Designing a minibinder against a Flavobacteriales protein-tyrosine-phosphatase

The target is a protein-tyrosine-phosphatase from Flavobacteriales, with the sequence: MTTPSYKILTVCLGNICRSPIAHGLVEHHANSMGITVEVDSAGTIGAHSGNAPDSRSIEIMARHGIDISNQKSRKFKLDDFGYYDLILVMDRSNYEDVVSLARDEDEVSRVKMVISDQDVPDPYYGEADGFKLVYDMLNREIPVWLGGLGR

The starting minibinder is: QETLEDYFNSRNPPGYRRAYKMARDLLEQAAKVKTREEAIEVREDFYKLLNYMLRKGLIDEEIRNFFLKELEEALKKKQ

This is the structural model for those sequences.
């Protein structure tokens, strides 16, 4: 039996704080668990397109041995619905923005909040401890998502 | 009175300055729009950003209305 290839997109508002951390954690945990995935990240707005992740996201991930500094931000595009099996959004606002672009029920069904009943708070406007909170929340939830793949 | 910069500075944790900068960057993108489709996309992004900032308490309605006015002026200059 071959390891299934699964395609995951992580999405937040600007694609510089939360979704880059989620992106790196998907890669990290999938590798540790022996799961083959392809992962990218995107934002619901394009204000930061082409930029590296926020330096505070890079720093918190580096403290945990994960280098995300080569990621580049981009805006979510309609073709992402056809390419990715799972689109993980960070909060209810991200969810609503992404599903508003969906063209059918299949595309809607691919979009899931990473924590079904809770937002991952946007740390962009706050202090560095907000980035640790985001890391801790995503590090807890992403292995659960990865453990459920292929069922 | 109070200028937009003074408003953000008087409430100035680092997050407010980042919110202001992001709004200004989108206004600069609006000034560079060349097509109707680009204008629609920039307007949608700007509304998403301003509504998010209002919900988070980073701006008030006066500042939101100021930025909306600036967006429409920037888009008109490309007509």
């Amino acid at each position: 039996m071959t390891t299934p290839s699964y395609k995951i997109l992580t999405v937040c508002l600007g694609n510089i704080c939360r979704s880059p951390i989620a992106h790196g954690l998907v890669e990290h945990h999938a590798n540790s668990m022996g799961i083959t995935v392809e992962v990218d990240s995107a934002g619901t707005i394009g204000a930061h397109s082409g930029n590296a992740p926020d330096s505070r996201s890079i720093e918190i991930m580096a403290r945990h041995g994960i280098d995300i500094s080569n990621q580049k931000s981009r805006k979510f595009k309609l073709d992402d619905f056809g390419y990715y099996d799972l689109i993980l959004v960070m909060d209810r606002s991200n969810y609503e923005d992404v599903v508003s672009l969906a063209r059918d029920e299949d595309e809607v069904s691919r979009v899931k909040m990473v924590i079904s009943d809770q937002d991952v708070p946007d740390p962009y406007y706050g202090e560095a401890d907000g980035f640790k909170l985001v890391y801790d929340m995503l590090n807890r939830e992403i292995p659960v998502w990865l453990g459920g793949l292929g069922r | 009175q109070e200028t937009l910069e003074d408003y953000f500075n008087s409430r100035n944790p680092p997050g407010y300055r980042r919110a202001y900068k992001m709004a200004r960057d989108l206004l600069e993108q609006a000034a560079k729009v060349k097509t109707r489709e680009e204008a629609i996309e920039v307007r949608e992004d700007f509304y998403k950003l301003l509504n998010y900032m209002l919900r988070k308490g980073l701006i008030d309605e006066e500042i939101r209305n100021f930025f909306l006015k600036e967006l429409e002026e920037a888009l008109k200059k490309k007509q």

All structures and binding effects described here are computed predictions, not measurements.

What does G15->A, in a loop of the binder, do? It leaves predicted binding about the same. The starting design has no reliable modelled placement on the target, and adding a methyl group here does not give it one. The starting design remains the current lead.

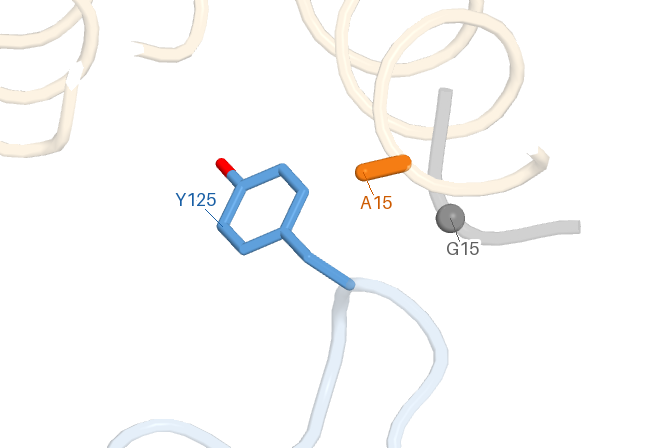
G15->A near target Y125, with the old side chain in gray, the new one in orange and target residues in blue. Dashes in these pictures mark polar contacts in a single prediction; some don't hold up in repeat predictions, and the text doesn't count them.

What about M22->Y and D25->L, both in the binder's second helix? The pair is predicted to boost binding, and the mutant becomes the current lead. The binder now takes up a definite position. Its Y22 nestles among target L13, I45, H48, Y124 and Y125 and hydrogen bonds to H48, while its L25 rests on target A47. A large ring with a polar tip plausibly suits this mostly hydrophobic patch, though the two substitutions share the credit.

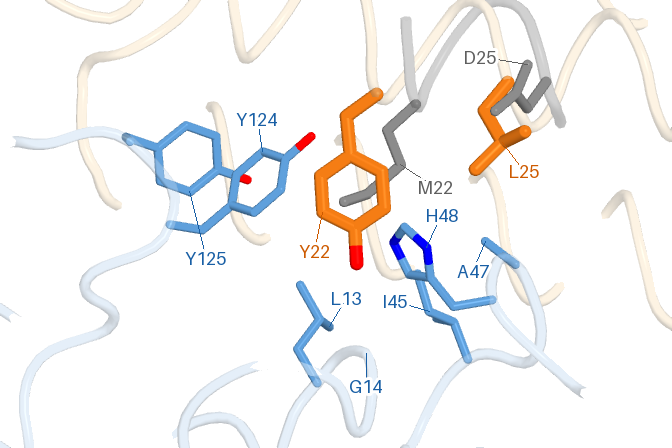
M22->Y and D25->L with target L13, G14, I45, A47, H48, Y124 and Y125.

How do R18->D and Y22->F, in the same helix, fare? They are predicted to destabilize the complex severely, so neither is kept. In the current lead, binder R18 lies against target Y124 and Y125, despite the nearby positive charge of target R56. Aspartate is much shorter, and phenylalanine lacks the hydroxyl that lets binder Y22 bond to target H48. Either loss could explain why the mutant has no dependable placement.

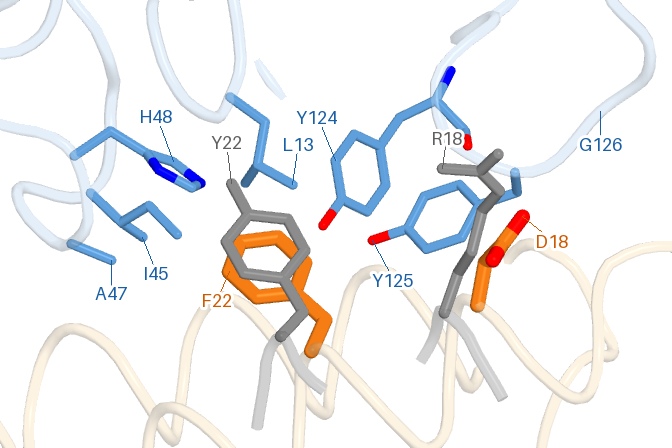
R18->D and Y22->F with target L13, I45, A47, H48, Y124, Y125 and G126.

What happens with R55->K in the binder's third helix? Predicted binding hardly moves, and the current lead stays. The arginine hydrogen bonds to target S93, whereas the lysine finds no lasting partner. That bond appears to contribute little.

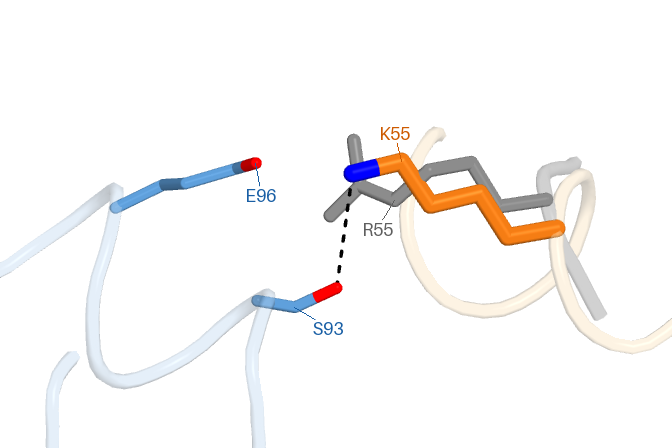
R55->K with target S93 and E96.

And D45->L with Y52->Q, also in the third helix? Predicted binding is greatly diminished, and the mutant is dropped. Binder D45 normally touches target I45, hydrogen bonds to the G46 backbone and forms a salt bridge with K75. Binder Y52 sits against target L13, S93 and D122 and hydrogen bonds to target R18, D91 and D122. Leucine cannot make aspartate's polar bonds, and glutamine has neither the ring nor the reach of tyrosine. The binder loses its defined position, but the blame cannot be divided.

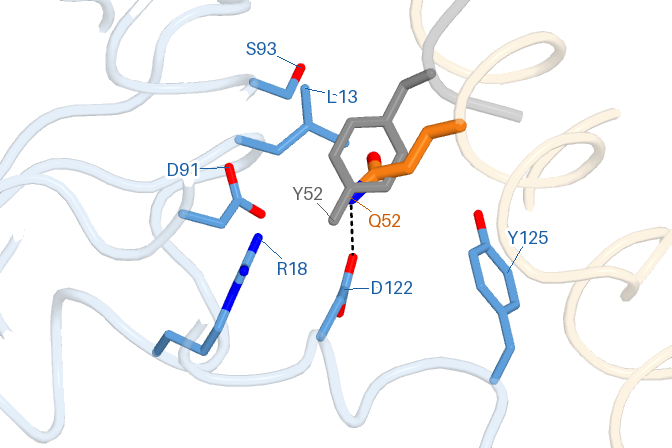
Y52->Q with target L13, R18, D91, S93, D122 and Y125.

What does Y52->I do alone? It is predicted to diminish binding and is not carried forward. Isoleucine still touches target L13 but gives up the tyrosine's other contacts, including its hydrogen bonds. Elsewhere, binder Y22 meets target A47, binder K48 pairs with target D97, and binder K56 leans on target Y125, yet these do not compensate. Position 52 seems to need a side chain that reaches the charged target residues and bonds to them.

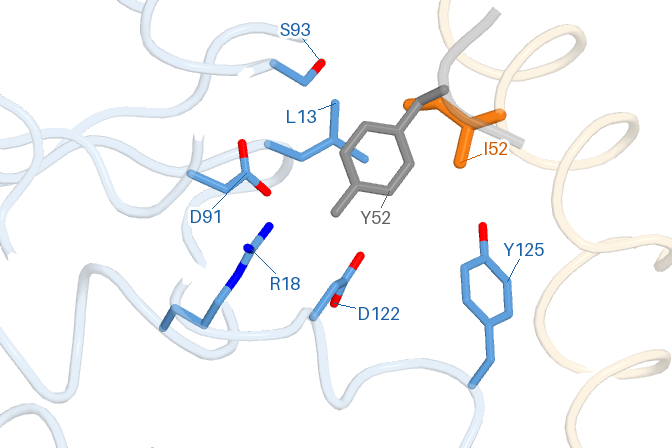
Y52->I with target L13, R18, D91, S93, D122 and Y125.

How does the binder respond to K56->L, late in the third helix? The substitution is predicted to stabilize the complex, making this the current lead. The lysine only grazes target D119, whereas leucine packs against target Y125, whose ring is a natural partner for a hydrophobic side chain. The binder also gains hydrogen bonds from its G15 backbone to the target Y125 backbone, and from its R18 to the target G126 backbone, although its L25 leaves target A47. A closer fit to the loop carrying Y125 probably explains the gain.

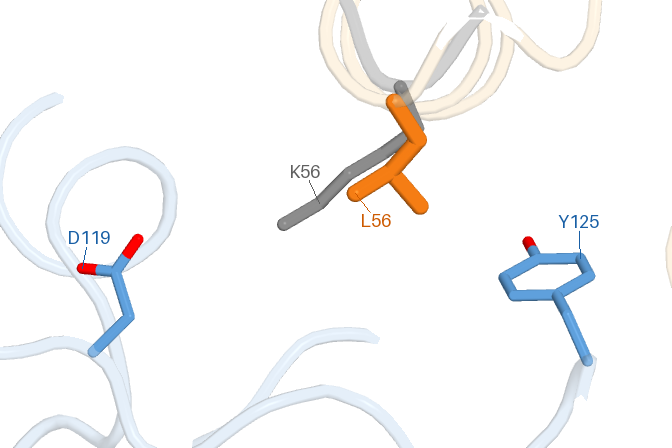
K56->L with target D119 and Y125.

What comes of two loop substitutions, G15->N and L58->I? Together they make no real difference to predicted binding and are set aside. Binder N15 merely brushes target Y125, without the backbone hydrogen bond that glycine makes. Binder I58 lies on Y125 as leucine does, and binder L25 returns to target A47. The backbone bond may be dispensable, or its loss may be offset.

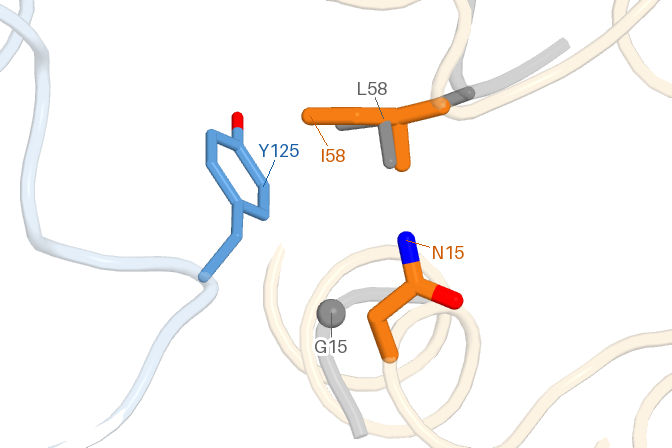
G15->N and L58->I with target Y125.

What if L58->I comes with E41->R, in the third helix? The predicted stability of the complex is about unchanged, so the current lead holds. Reversing the charge at binder position 41 removes its salt bridge and packing with target K75, while I58 again rests on target Y125. Binder L25 regains target A47, but binder R18 loses its bond to target G126 and binder Y22 slips off Y125. The E41 salt bridge looks expendable, perhaps because binder D45 also pairs with K75.

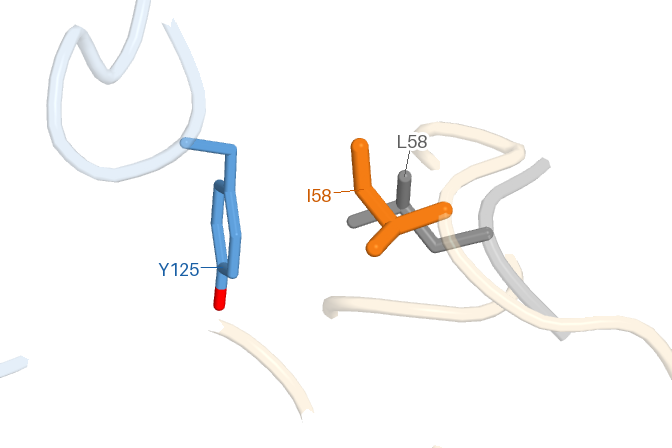
L58->I with target Y125.

How about L26->E in the second helix with E41->Q in the third? This mutant is predicted to diminish binding sharply and is discarded. No convincing placement remains. Binder L26 had packed on target A47, and binder E41 had paired with target K75. Since arginine is tolerated at 41, the likelier culprit is a charge at 26 facing a small nonpolar residue, although that substitution is not tested alone.

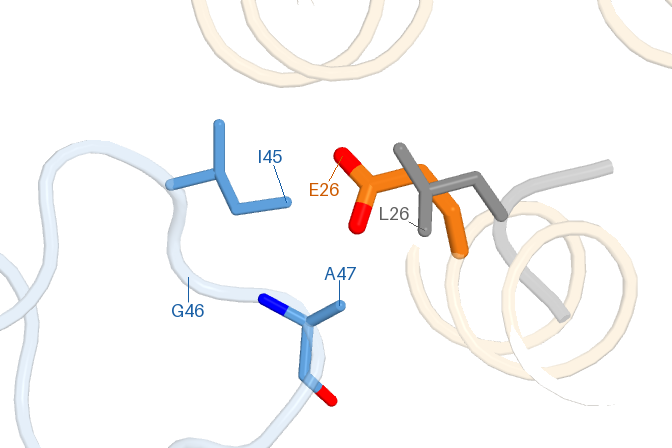
L26->E with target I45, G46 and A47.

What is the effect of L26->V? Binding is predicted to stay much as it is, and leucine is retained. The shorter valine scarcely reaches target A47, and binder R18 loses its hydrogen bond to the target G126 backbone. Staying nonpolar may matter more at position 26 than close packing does.

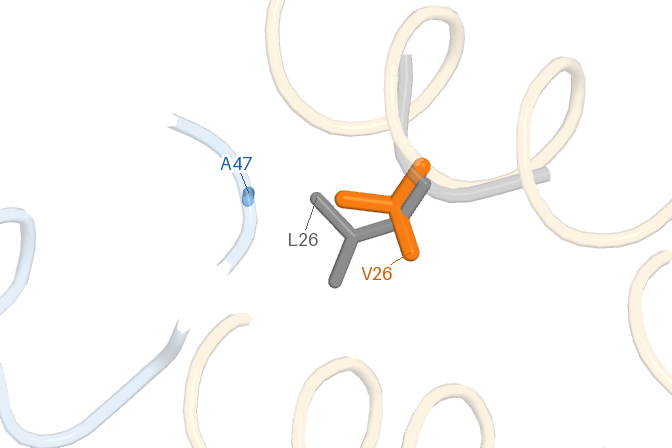
L26->V with target A47.

Where do K48->I in the third helix and K78->Q in the fourth take the design? They are predicted to boost binding, and both enter the current lead. Binder K48 hydrogen bonds to the target T44 backbone and touches I45 and D97, but it also sits near the like charge of target K75. Isoleucine removes that repulsion and packs on T44 and I45. Binder E44 gains a salt bridge with K75 and binder R55 settles against target S93, while the binder's G15 backbone bond is lost. Neither residue at binder position 78 keeps contact with the target, so position 48 is the more probable source of the gain.

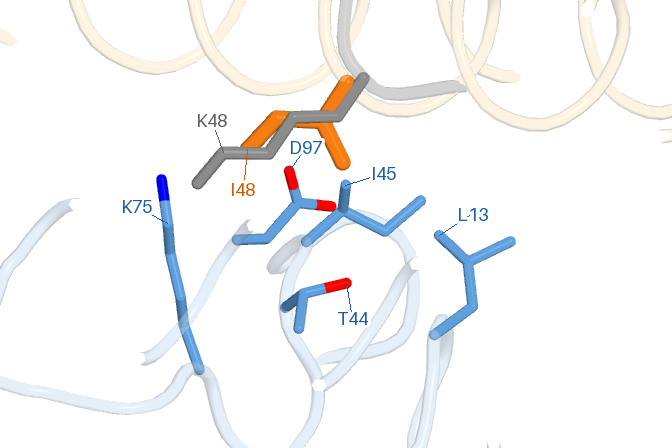
K48->I with target L13, T44, I45, K75 and D97.

What does M53->E in the third helix bring? The modelled complex is stabilized, and the mutant takes over as the current lead. Methionine simply packs on target Y125. Glutamate keeps that packing and adds a hydrogen bond to the same residue. The likely advantage is that it serves both parts of a tyrosine, with carbons to lie against the ring and a carboxylate to accept a bond from the hydroxyl.

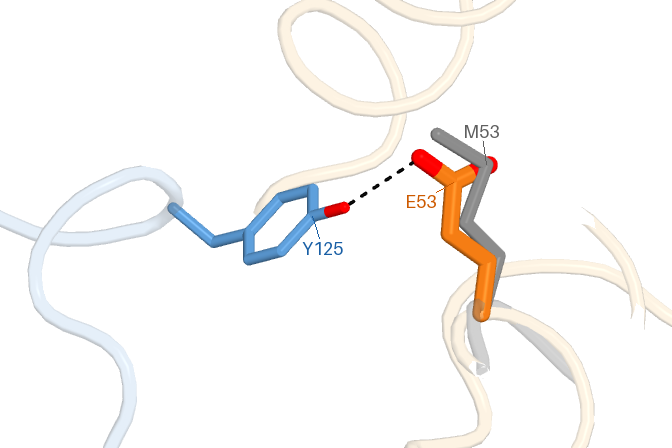
M53->E with target Y125.

Does E38->Q, in the same helix, change anything? Predicted binding is essentially unaffected, and the substitution is not adopted. Neither side chain holds a contact with the target, which fits the indifference to charge here.

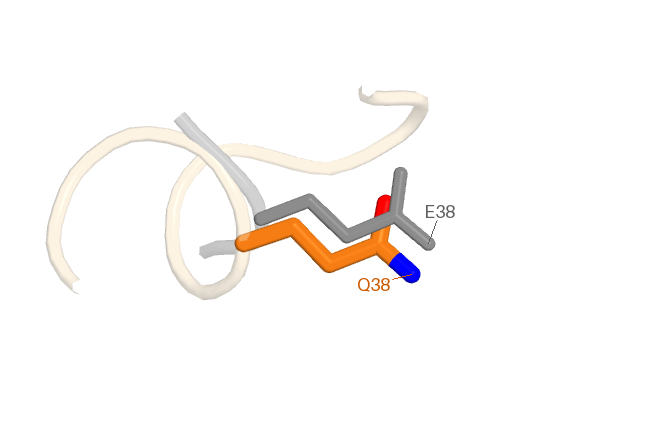
E38->Q, with no target residue close enough to be drawn.

How does R55->K behave in this newer background? It has little effect on the complex's predicted stability, and arginine stays. Binder R55 now forms a salt bridge with target E96, and lysine makes the same bridge. Either positive side chain appears to serve.

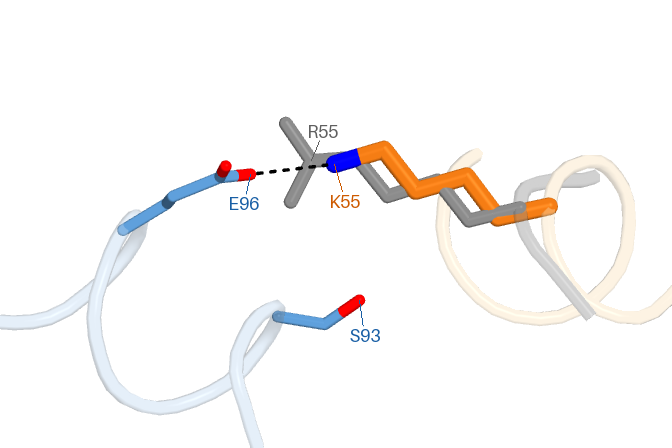
R55->K with target S93 and E96.

What follows from L49->T and E53->R, a turn apart in the third helix? A large destabilization of the complex is predicted, and the current lead stands. The mutant has no well-defined position on the target. Binder L49 had lightly touched target L13, I45 and Y125, and threonine puts a smaller, more polar group beside that hydrophobic patch. Arginine at 53 is bulkier than glutamate and cannot accept a hydrogen bond from Y125. Either substitution, or both, could be responsible.

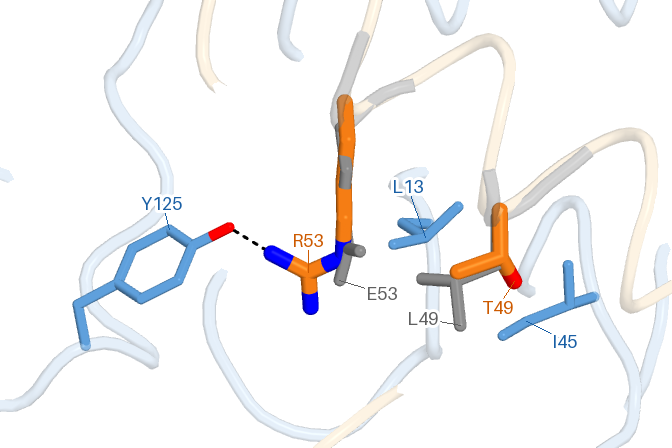
L49->T and E53->R with target L13, I45 and Y125.

What about I48->N? Asparagine is predicted to diminish binding, so isoleucine is kept. Binder N48 hydrogen bonds to the target T44 backbone, as lysine once did, but loses isoleucine's packing on T44 and I45. Asparagine carries no charge to repel target K75, so the result suggests that hydrophobic contact is valuable here in itself.

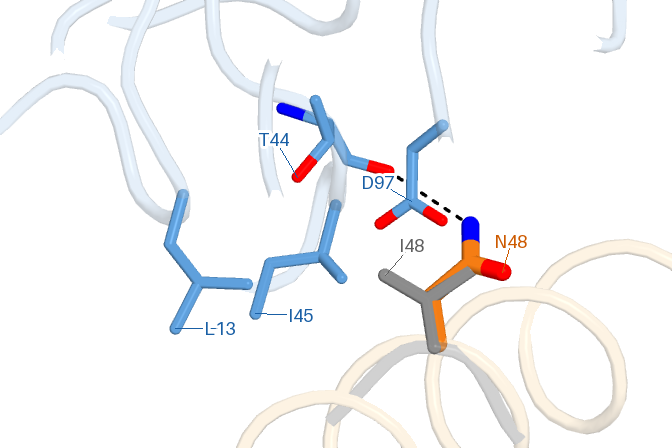
I48->N with target L13, T44, I45 and D97.

How does R18->D fare alongside L56->I? The pair is predicted to destabilize the complex and is left behind. Binder D18 still touches target Y124 and Y125 and removes the like-charge pairing with target R56, but it lacks the hydrogen bond that arginine now makes to the Y124 backbone. Binder I56 still packs on Y125. The lost bond is a plausible cause, though isoleucine's different shape may contribute. The binder stays in place with D18 here, which hints that Y22->F played a part in the earlier collapse, albeit in a different background.

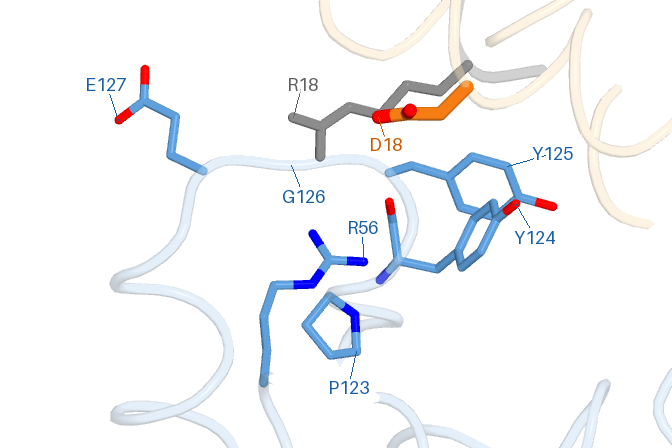
R18->D with target R56, P123, Y124, Y125, G126 and E127.

What does E44->I in the third helix do? The prediction shows no appreciable change in binding, and the current lead is kept. Binder E44 forms a salt bridge with target K75, while isoleucine makes no persistent contact. Binder E41 and D45 are also available to that lysine, which may be why the loss costs so little.

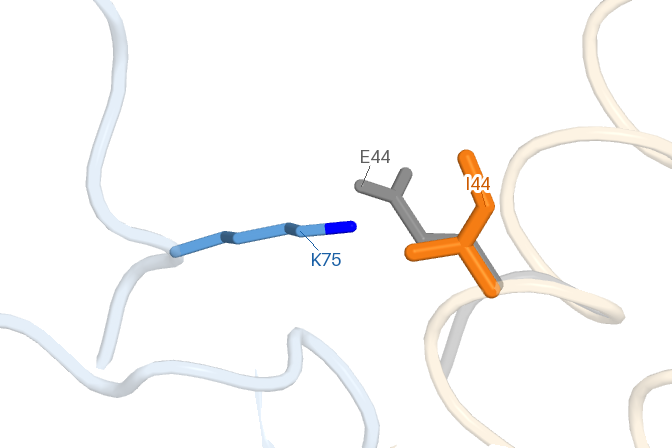
E44->I with target K75.

The best design overall carries M22->Y, D25->L, K48->I, M53->E, K56->L and K78->Q. It is predicted to bind far better than the starting design, with a confidently modelled interface.

Its sequence is: QETLEDYFNSRNPPGYRRAYKYARLLLEQAAKVKTREEAIEVREDFYILLNYELRLGLIDEEIRNFFLKELEEALKKQQ

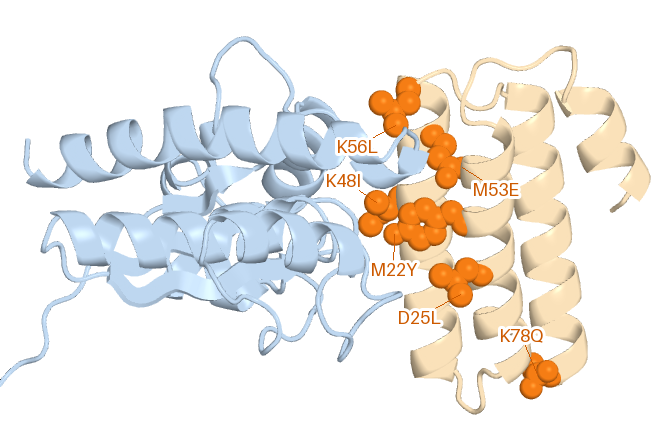
The final complex, with the target in pale blue, the binder in pale orange and the side chains that differ from the start as orange spheres.

The predictions favor a binder built around two tyrosines. Binder Y22 fills the patch formed by target L13, I45, H48, Y124 and Y125 and bonds to H48, although it is never varied alone. Binder Y52 bonds to target R18, D91 and D122, which isoleucine cannot do. Around target Y125, the favored arrangement is a hydrogen bond acceptor at binder 53, hydrophobic side chains at 56 and 58, and arginine at 18 reaching the neighboring backbone.

On the other side, the predictions favor a hydrophobic residue at binder 48 against target T44 and I45, and a nonpolar one at 26 beside target A47, which binder Q29 also contacts. Acidic binder residues 41, 44 and 45 surround target K75. Of these, E41 and E44 each seem replaceable, while D45, which also bonds to the target backbone, is safer kept. Binder 55 can offer either arginine or lysine to target E96.

The choices to avoid are lysine or asparagine at binder 48, lysine at 56, and giving up the tyrosine at 52. The predictions also argue for caution with aspartate at 18, phenylalanine at 22, glutamate at 26, leucine at 45, threonine at 49 and arginine at 53, though each of these is seen only alongside another substitution.